Side-chain swaps in a minibinder against a Sel1 repeat protein

The target was a Sel1 repeat family protein from Planktomarina, possibly a single domain of it.

Target sequence: MDFQDIQSTKLVNACTKAIEDQNDNVARYYLLRARGHLRGGSYEQAISDIRRSHDMGYPAATFALATLYHFGDAMLQDLERAASLYEAAYSNGVTWAARGLAILYEDFSFDNYNPELAKEWLKKFEGI

Starting binder sequence: MRRRRRRRRADKKAINRLFDVFAEYRKRLAESSGSSSSEISPAIAYFLEATINFALKNFDEEQ

All structures and changes in binding described here were predicted by computation, and none was measured.

1. The first trial made the binder swaps F19→Q and I52→E. F19, in the first helix, lay in a largely hydrophobic target patch including F63, F71, Y86 and I103. I52, in the second helix, met the target's L31, R35, I50 and A64. Predicted binding was far weaker, and the variant could not be placed reliably. Polar groups were probably costly to bury at one or both sites.

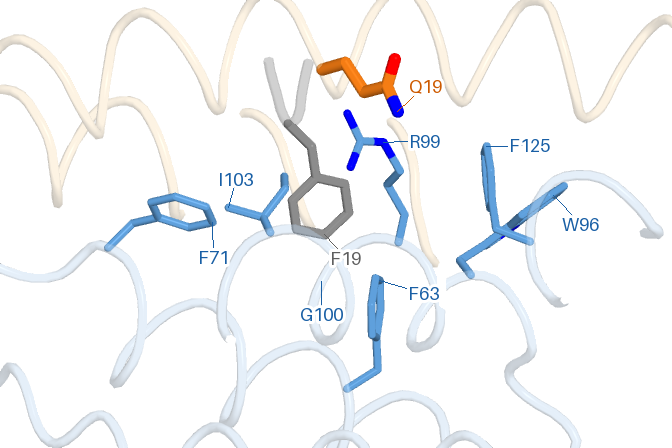
F19→Q, with the variant laid onto the earlier pose, near target F63, F71, R99 and I103 (old side chain gray, new one orange, target residues blue). In every panel, a dashed line is a polar contact in that particular model; the discussion ignores those that don't recur across predictions.

2. F19→Y added a hydroxyl to the same ring, while S38→V changed a loop residue beside the target's M75. The variant was predicted to bind more weakly. Y19 hydrogen-bonded to target Y86 but left T67, and V38 only grazed target D73. The hydrogen bond may not have repaid burial of the hydroxyl, although the loop swap could also have been responsible.

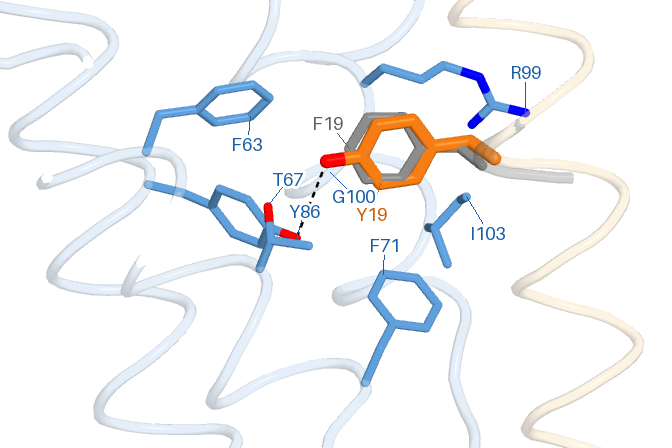
F19→Y among target F63, T67, F71 and Y86.

3. L48→Y replaced a second-helix leucine touching the target's L38, I50, A64 and L68, and Q63→Y changed the binder's free end. The pair was predicted to be neutral. Y48 hydrogen-bonded to target D73 and the T67 backbone, perhaps offsetting its departure from I50 and A64. Y63 stayed clear of the target.

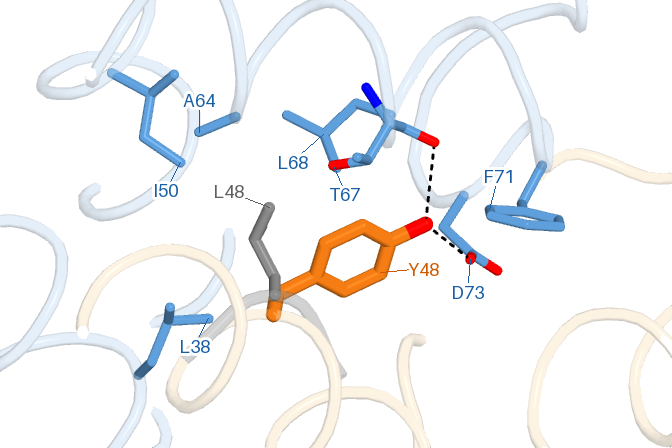
L48→Y near target L38, T67, L68 and D73.

4. I15→T, N58→E and E61→L came together. In the first helix, I15 rested against the target's F63, W96 and F125; in the second, N58 touched W96 and E61 had no lasting partner. Predicted binding was weaker. T15 retained only W96, E58 stayed beside that ring, and L61 remained free. Reduced hydrophobic cover at position 15 was a plausible cause.

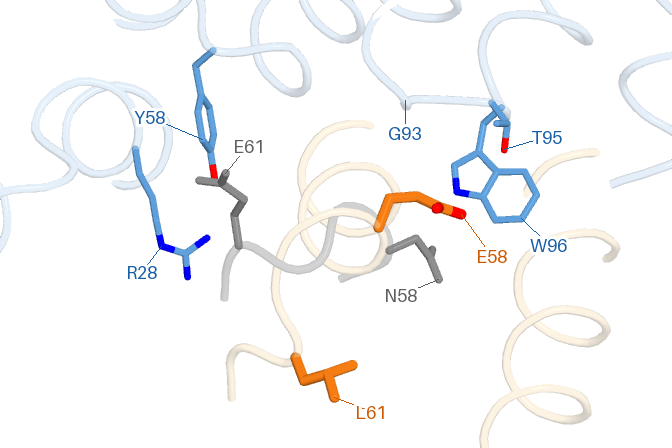
N58→E and E61→L, with target R28, Y58, T95 and W96.

5. This trial combined N16→D, A45→R and Q63→E. First-helix N16 had hydrogen-bonded to the target's R99, second-helix A45 had touched its Y43, and Q63 was free. The set was predicted to be deleterious. Although D16 formed a salt bridge with R99, R45 moved to target L38, and the binder's D11 and K12 lost target W96. A long, charged side chain may have fitted poorly at position 45.

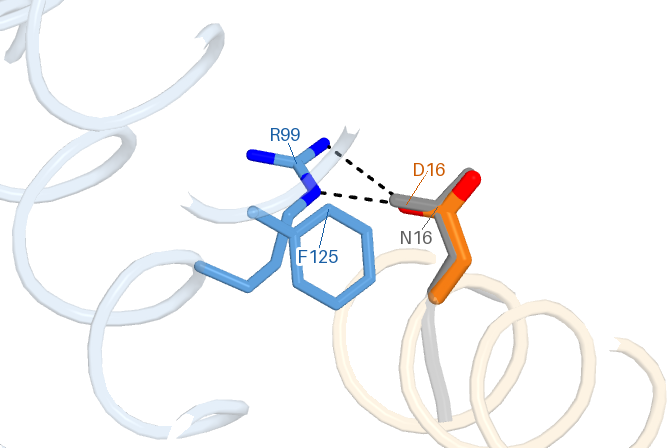
N16→D beside target R99 and F125.

6. F19→W enlarged the ring in the hydrophobic patch. It came with F54→Y and A55→G in the second helix, where the old residues grazed target W96 and touched target A60, respectively. Predicted binding was essentially unchanged. W19 kept the phenylalanine's partners, Y54 leaned on W96, and G55 made only faint contact. The patch apparently had room for a larger aromatic group.

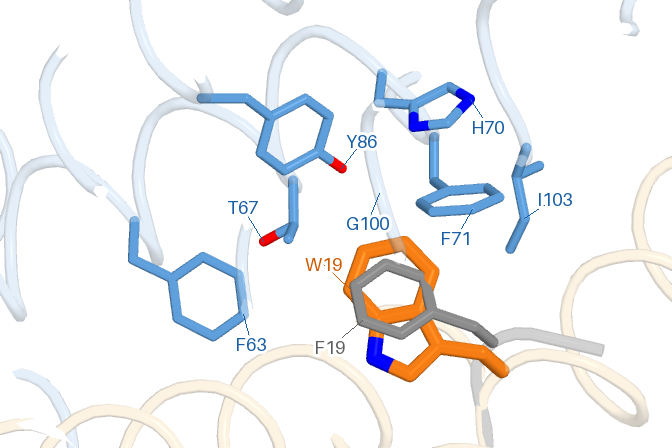
F19→W among target F63, T67, F71, Y86 and I103.

7. E49→D, T51→L and N58→E all lay in the second helix. E49 had a salt bridge to the target's R39, T51 a hydrogen bond to its T67, and N58 a contact with its W96. The variant was predicted to bind about as tightly as before. D49 paired with both target R35 and R39, L51 met target F63, and E58 lost contact. Gains and losses may have cancelled.

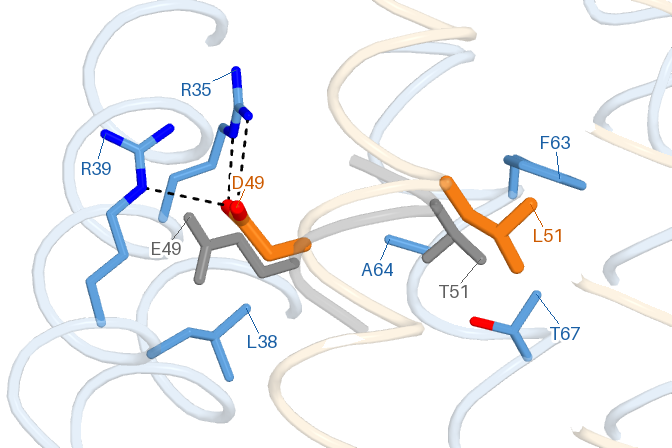
E49→D and T51→L near target R35, R39, F63 and T67.

8. S38→E changed the loop serine next to target M75, and N58→Q lengthened the amide next to target W96. The variant was predicted to bind more tightly and became the best design so far. Q58 lay against the target's V94 and W96 and hydrogen-bonded to both the side chain and backbone of T95, whereas E38 merely brushed target L76. The glutamine's reach was the likelier explanation, although neither swap was tested alone.

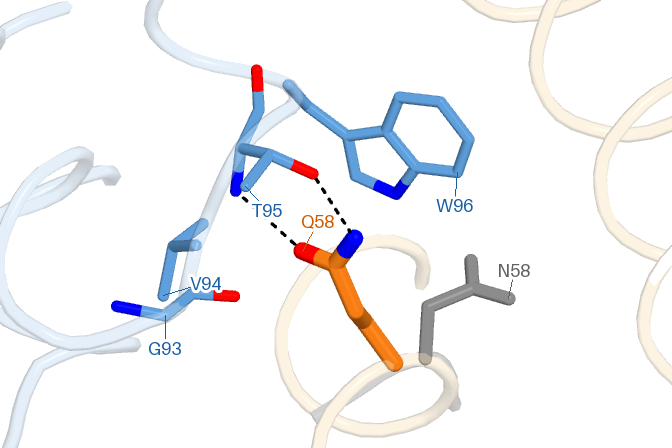
N58→Q beside target V94, T95 and W96.

9. With E38 and Q58 carried forward, this trial made R26→S, F54→T and Q58→E. First-helix R26 had contacted the target's F71 and formed polar bonds to H70, Q77, D107 and S109. F54 grazed target W96, and Q58 held target T95. Predicted binding was much weaker. S26 kept only F71, T54 remained marginal, and E58, whose carboxylate cannot donate hydrogen bonds, lost its hold on T95. Either set of lost polar bonds could have contributed.

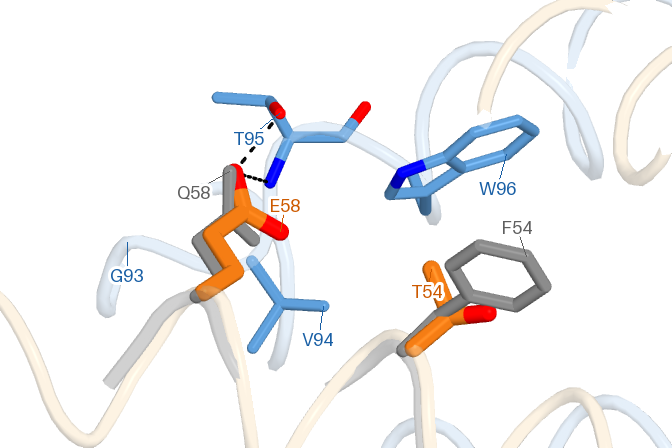
Q58→E and F54→T near target G93, V94, T95 and W96.

10. F22→R replaced a first-helix ring touching the target's F71. S37→R and S41→A changed loop serines that lightly touched target D73 and, respectively, M75 and Y43. The combination was predicted to be neutral. R22 kept F71 and paired with D73, R37 hydrogen-bonded to the backbone of target A74, and A41 remained peripheral. Losses elsewhere, including the bridge from binder R26 to target D107, may have offset these additions.

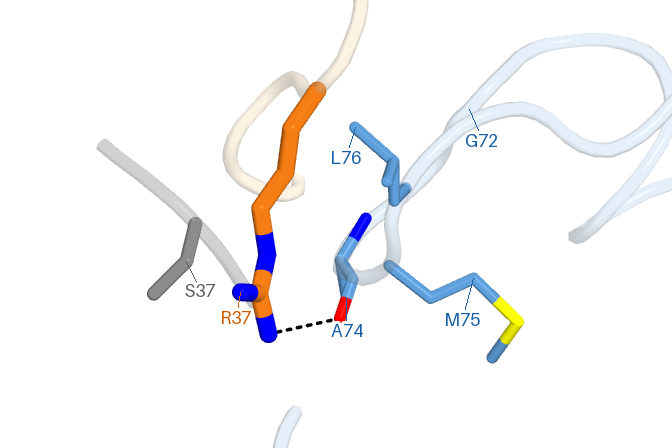
S37→R, with the old binder laid onto the new pose, near target A74, M75 and L76.

11. K12→Q and N16→R altered the first helix. K12 lay across the target's W96 and F125 and hydrogen-bonded to its C-terminal backbone, while N16 bonded to its R99. Predicted binding hardly moved. Q12 preserved the lysine's contacts and added a bond to the F125 backbone, suggesting that the charge was dispensable. R16 paired with target E126 but approached the like-charged R99, perhaps cancelling any benefit.

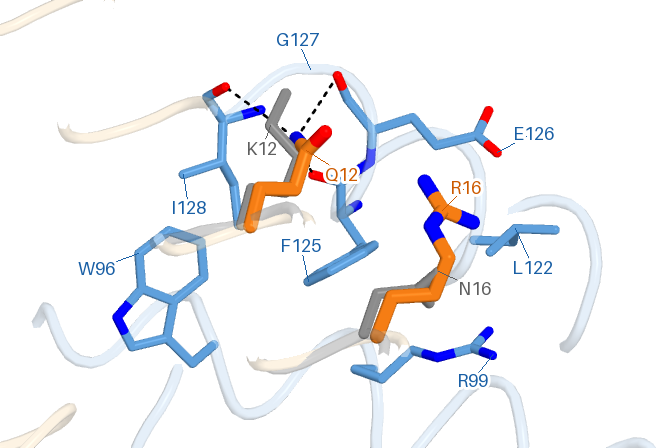
K12→Q and N16→R near target W96, R99, F125 and E126.

12. I44→S, L48→V and N53→G each shortened a second-helix residue. I44 had touched the target's F71, L48 its L38 and L68, and N53 had hydrogen-bonded to its R35. Predicted binding was stronger, and this became the best design so far. S44 hydrogen-bonded to target D73, V48 kept L38, and G53 nearly lost R35. In the first helix, A23 gained contact with F71 and R26 bonded to its backbone. Smaller side chains may have let the helices settle differently, but no single swap could be credited.

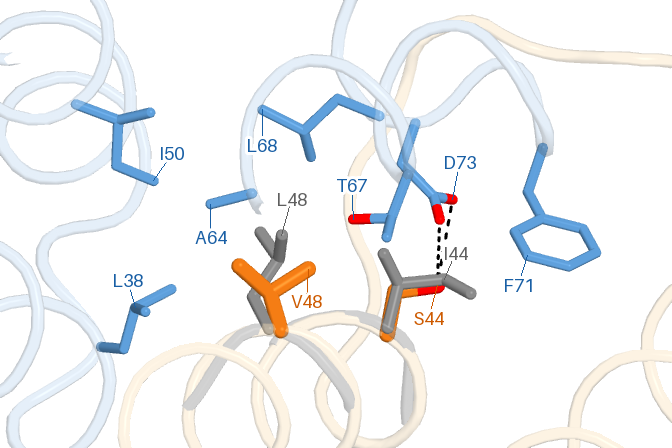
L48→V and I44→S near target L38, L68, F71 and D73.

13. The design now carrying S44, V48 and G53 received F22→A, S41→N and Q58→M. F22 touched target F71, S41 skimmed target Y43, and Q58 bonded to target T95. The variant was predicted to bind far more weakly. A22 still reached F71 and N41 remained marginal, while M58 kept target V94 and W96 without the hydrogen bonds. Losing those bonds probably mattered, as perhaps did the smaller surface at position 22.

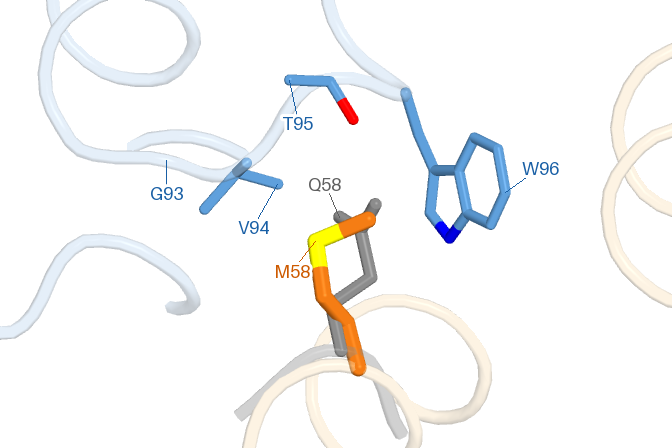
Q58→M beside target V94, T95 and W96.

14. I15→T again changed the isoleucine against the target's F63, W96 and F125, this time with E62→Q at an unengaged position ending the second helix. The pair was predicted to be deleterious. T15 lost F63, while Q62 gained a hydrogen bond to the backbone of target G93. As in trial 4, threonine was probably too small and polar for these aromatic neighbours.

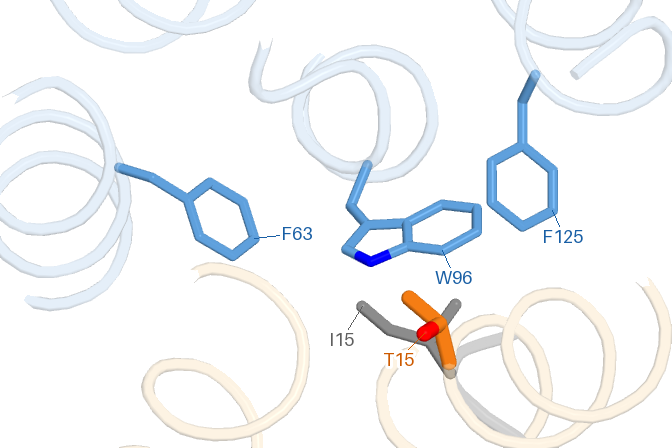
I15→T among target F63, W96 and F125.

15. Here I15→T was joined by D11→L, at a first-helix position touching target W96, and I40→L, at a loop position touching target Y43. Predicted binding was considerably weaker. L11 kept W96 and L40 added target D73 and A74, but T15 lost both F63 and F125 from its aromatic surroundings. This again implicated position 15, although the contacts did not fully explain the size of the drop.

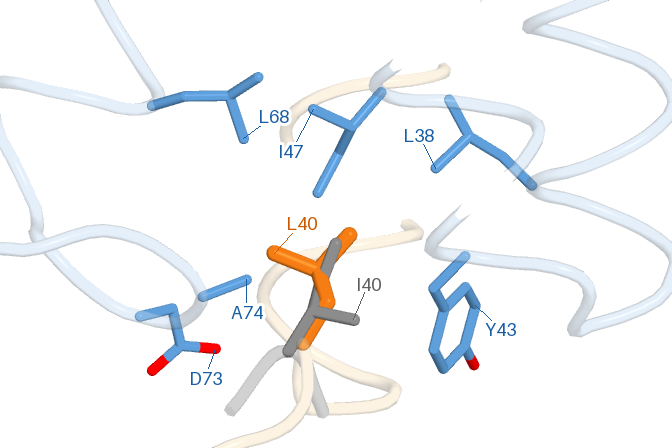
I40→L near target Y43, D73 and A74.

16. R8→M changed a first-helix residue against the target's I128, and F54→L changed one whose backbone hydrogen-bonded to target W96. The swaps were predicted to be neutral. M8 kept I128 and also reached W96, and L54 preserved the backbone bond. Neither the charge at position 8 nor the ring at position 54 seemed essential.

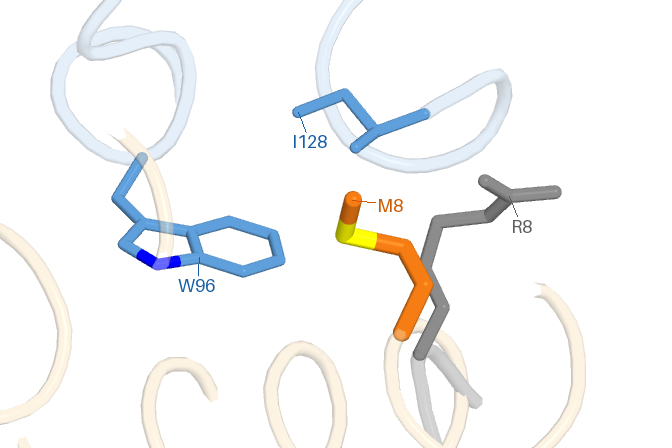
R8→M beside target W96 and I128.

17. This trial made A23→W, S44→K and I52→W. A23 had touched the target's F71 and I103, S44 had bonded to its D73, and I52 sat among its L31, R35, I50 and A64. The set was predicted to be strongly deleterious. W23 left F71 for target E106 and D107, and K44 traded the D73 bond for one to the F71 backbone. W52 left L31 but reached target A34, L38, T67 and L68. Despite the wider contacts, the added bulk probably disturbed the fit of the helices.

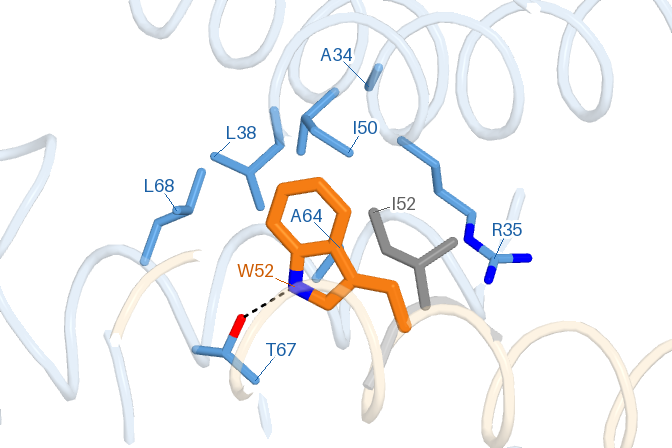
I52→W among target R35, L38, I50, A64 and T67.

18. A45→G and F47→M changed second-helix residues that lay against the target's Y43 and against its T67 and F71, respectively. The variant was predicted to bind more weakly. G45 scarcely reached Y43, and M47 made no persistent contact. Both swaps removed hydrophobic packing, and glycine may also have loosened the helix.

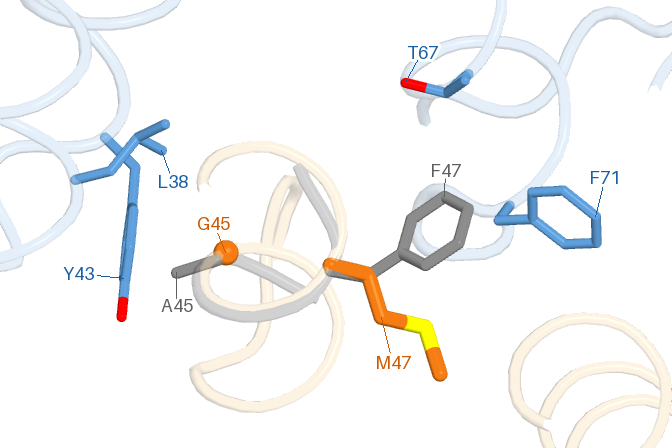
A45→G and F47→M near target L38, Y43, T67 and F71.

19. I15→A and F19→E changed adjacent turns of the first helix, which together covered the target's F63, W96, R99, G100, I103 and F125. Predicted binding was far weaker. A15 only brushed F125, E19 was left with a salt bridge to R99, and the binder's D11 and K12 lost W96. An ion pair apparently could not replace the hydrophobic contacts.

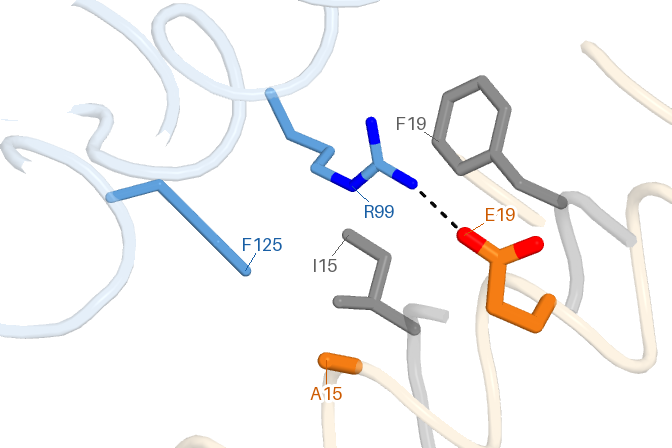
F19→E and I15→A, with the old binder laid onto the new pose, near target R99 and F125.

The best design overall came from trial 12 and carried S38→E, I44→S, L48→V, N53→G and N58→Q. It had a confidently modelled interface and was predicted to bind much more tightly than the starting design.

Final binder sequence: MRRRRRRRRADKKAINRLFDVFAEYRKRLAESSGSSSEEISPASAYFVEATIGFALKQFDEEQ

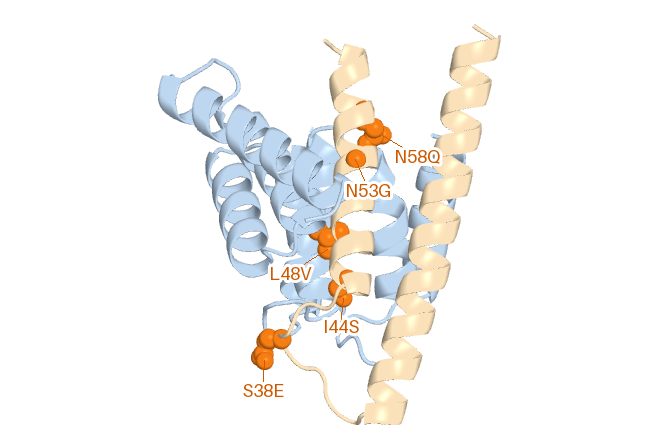
The final complex, with the target pale blue, the binder pale orange and side chains that differ from the start as orange spheres.

Although every trial combined several swaps, the predictions favored a consistent pattern. The target's F63, W96, I103 and F125 were best covered by isoleucine at binder position 15 and phenylalanine at 19, where tryptophan also appeared tolerable. On the second helix, they favored keeping F47 against target T67 and F71, A45 against target Y43, and I52 against target L31, I50 and A64.

Around these hydrophobic contacts, the predictions favored glutamine at 58 to hydrogen-bond with target T95, serine at 44 and arginine at 26 near target D73, and an acid at 49 facing target R35 and R39. Small residues at 48 and 53 accompanied a predicted gain, while positions 8, 12 and 54 appeared permissive. The changes to avoid, on this computed evidence, were small or polar residues at 15, polar or charged ones at 19, charge at 52, loss of the amide at 58, and added bulk at 23, 44 and 52 together.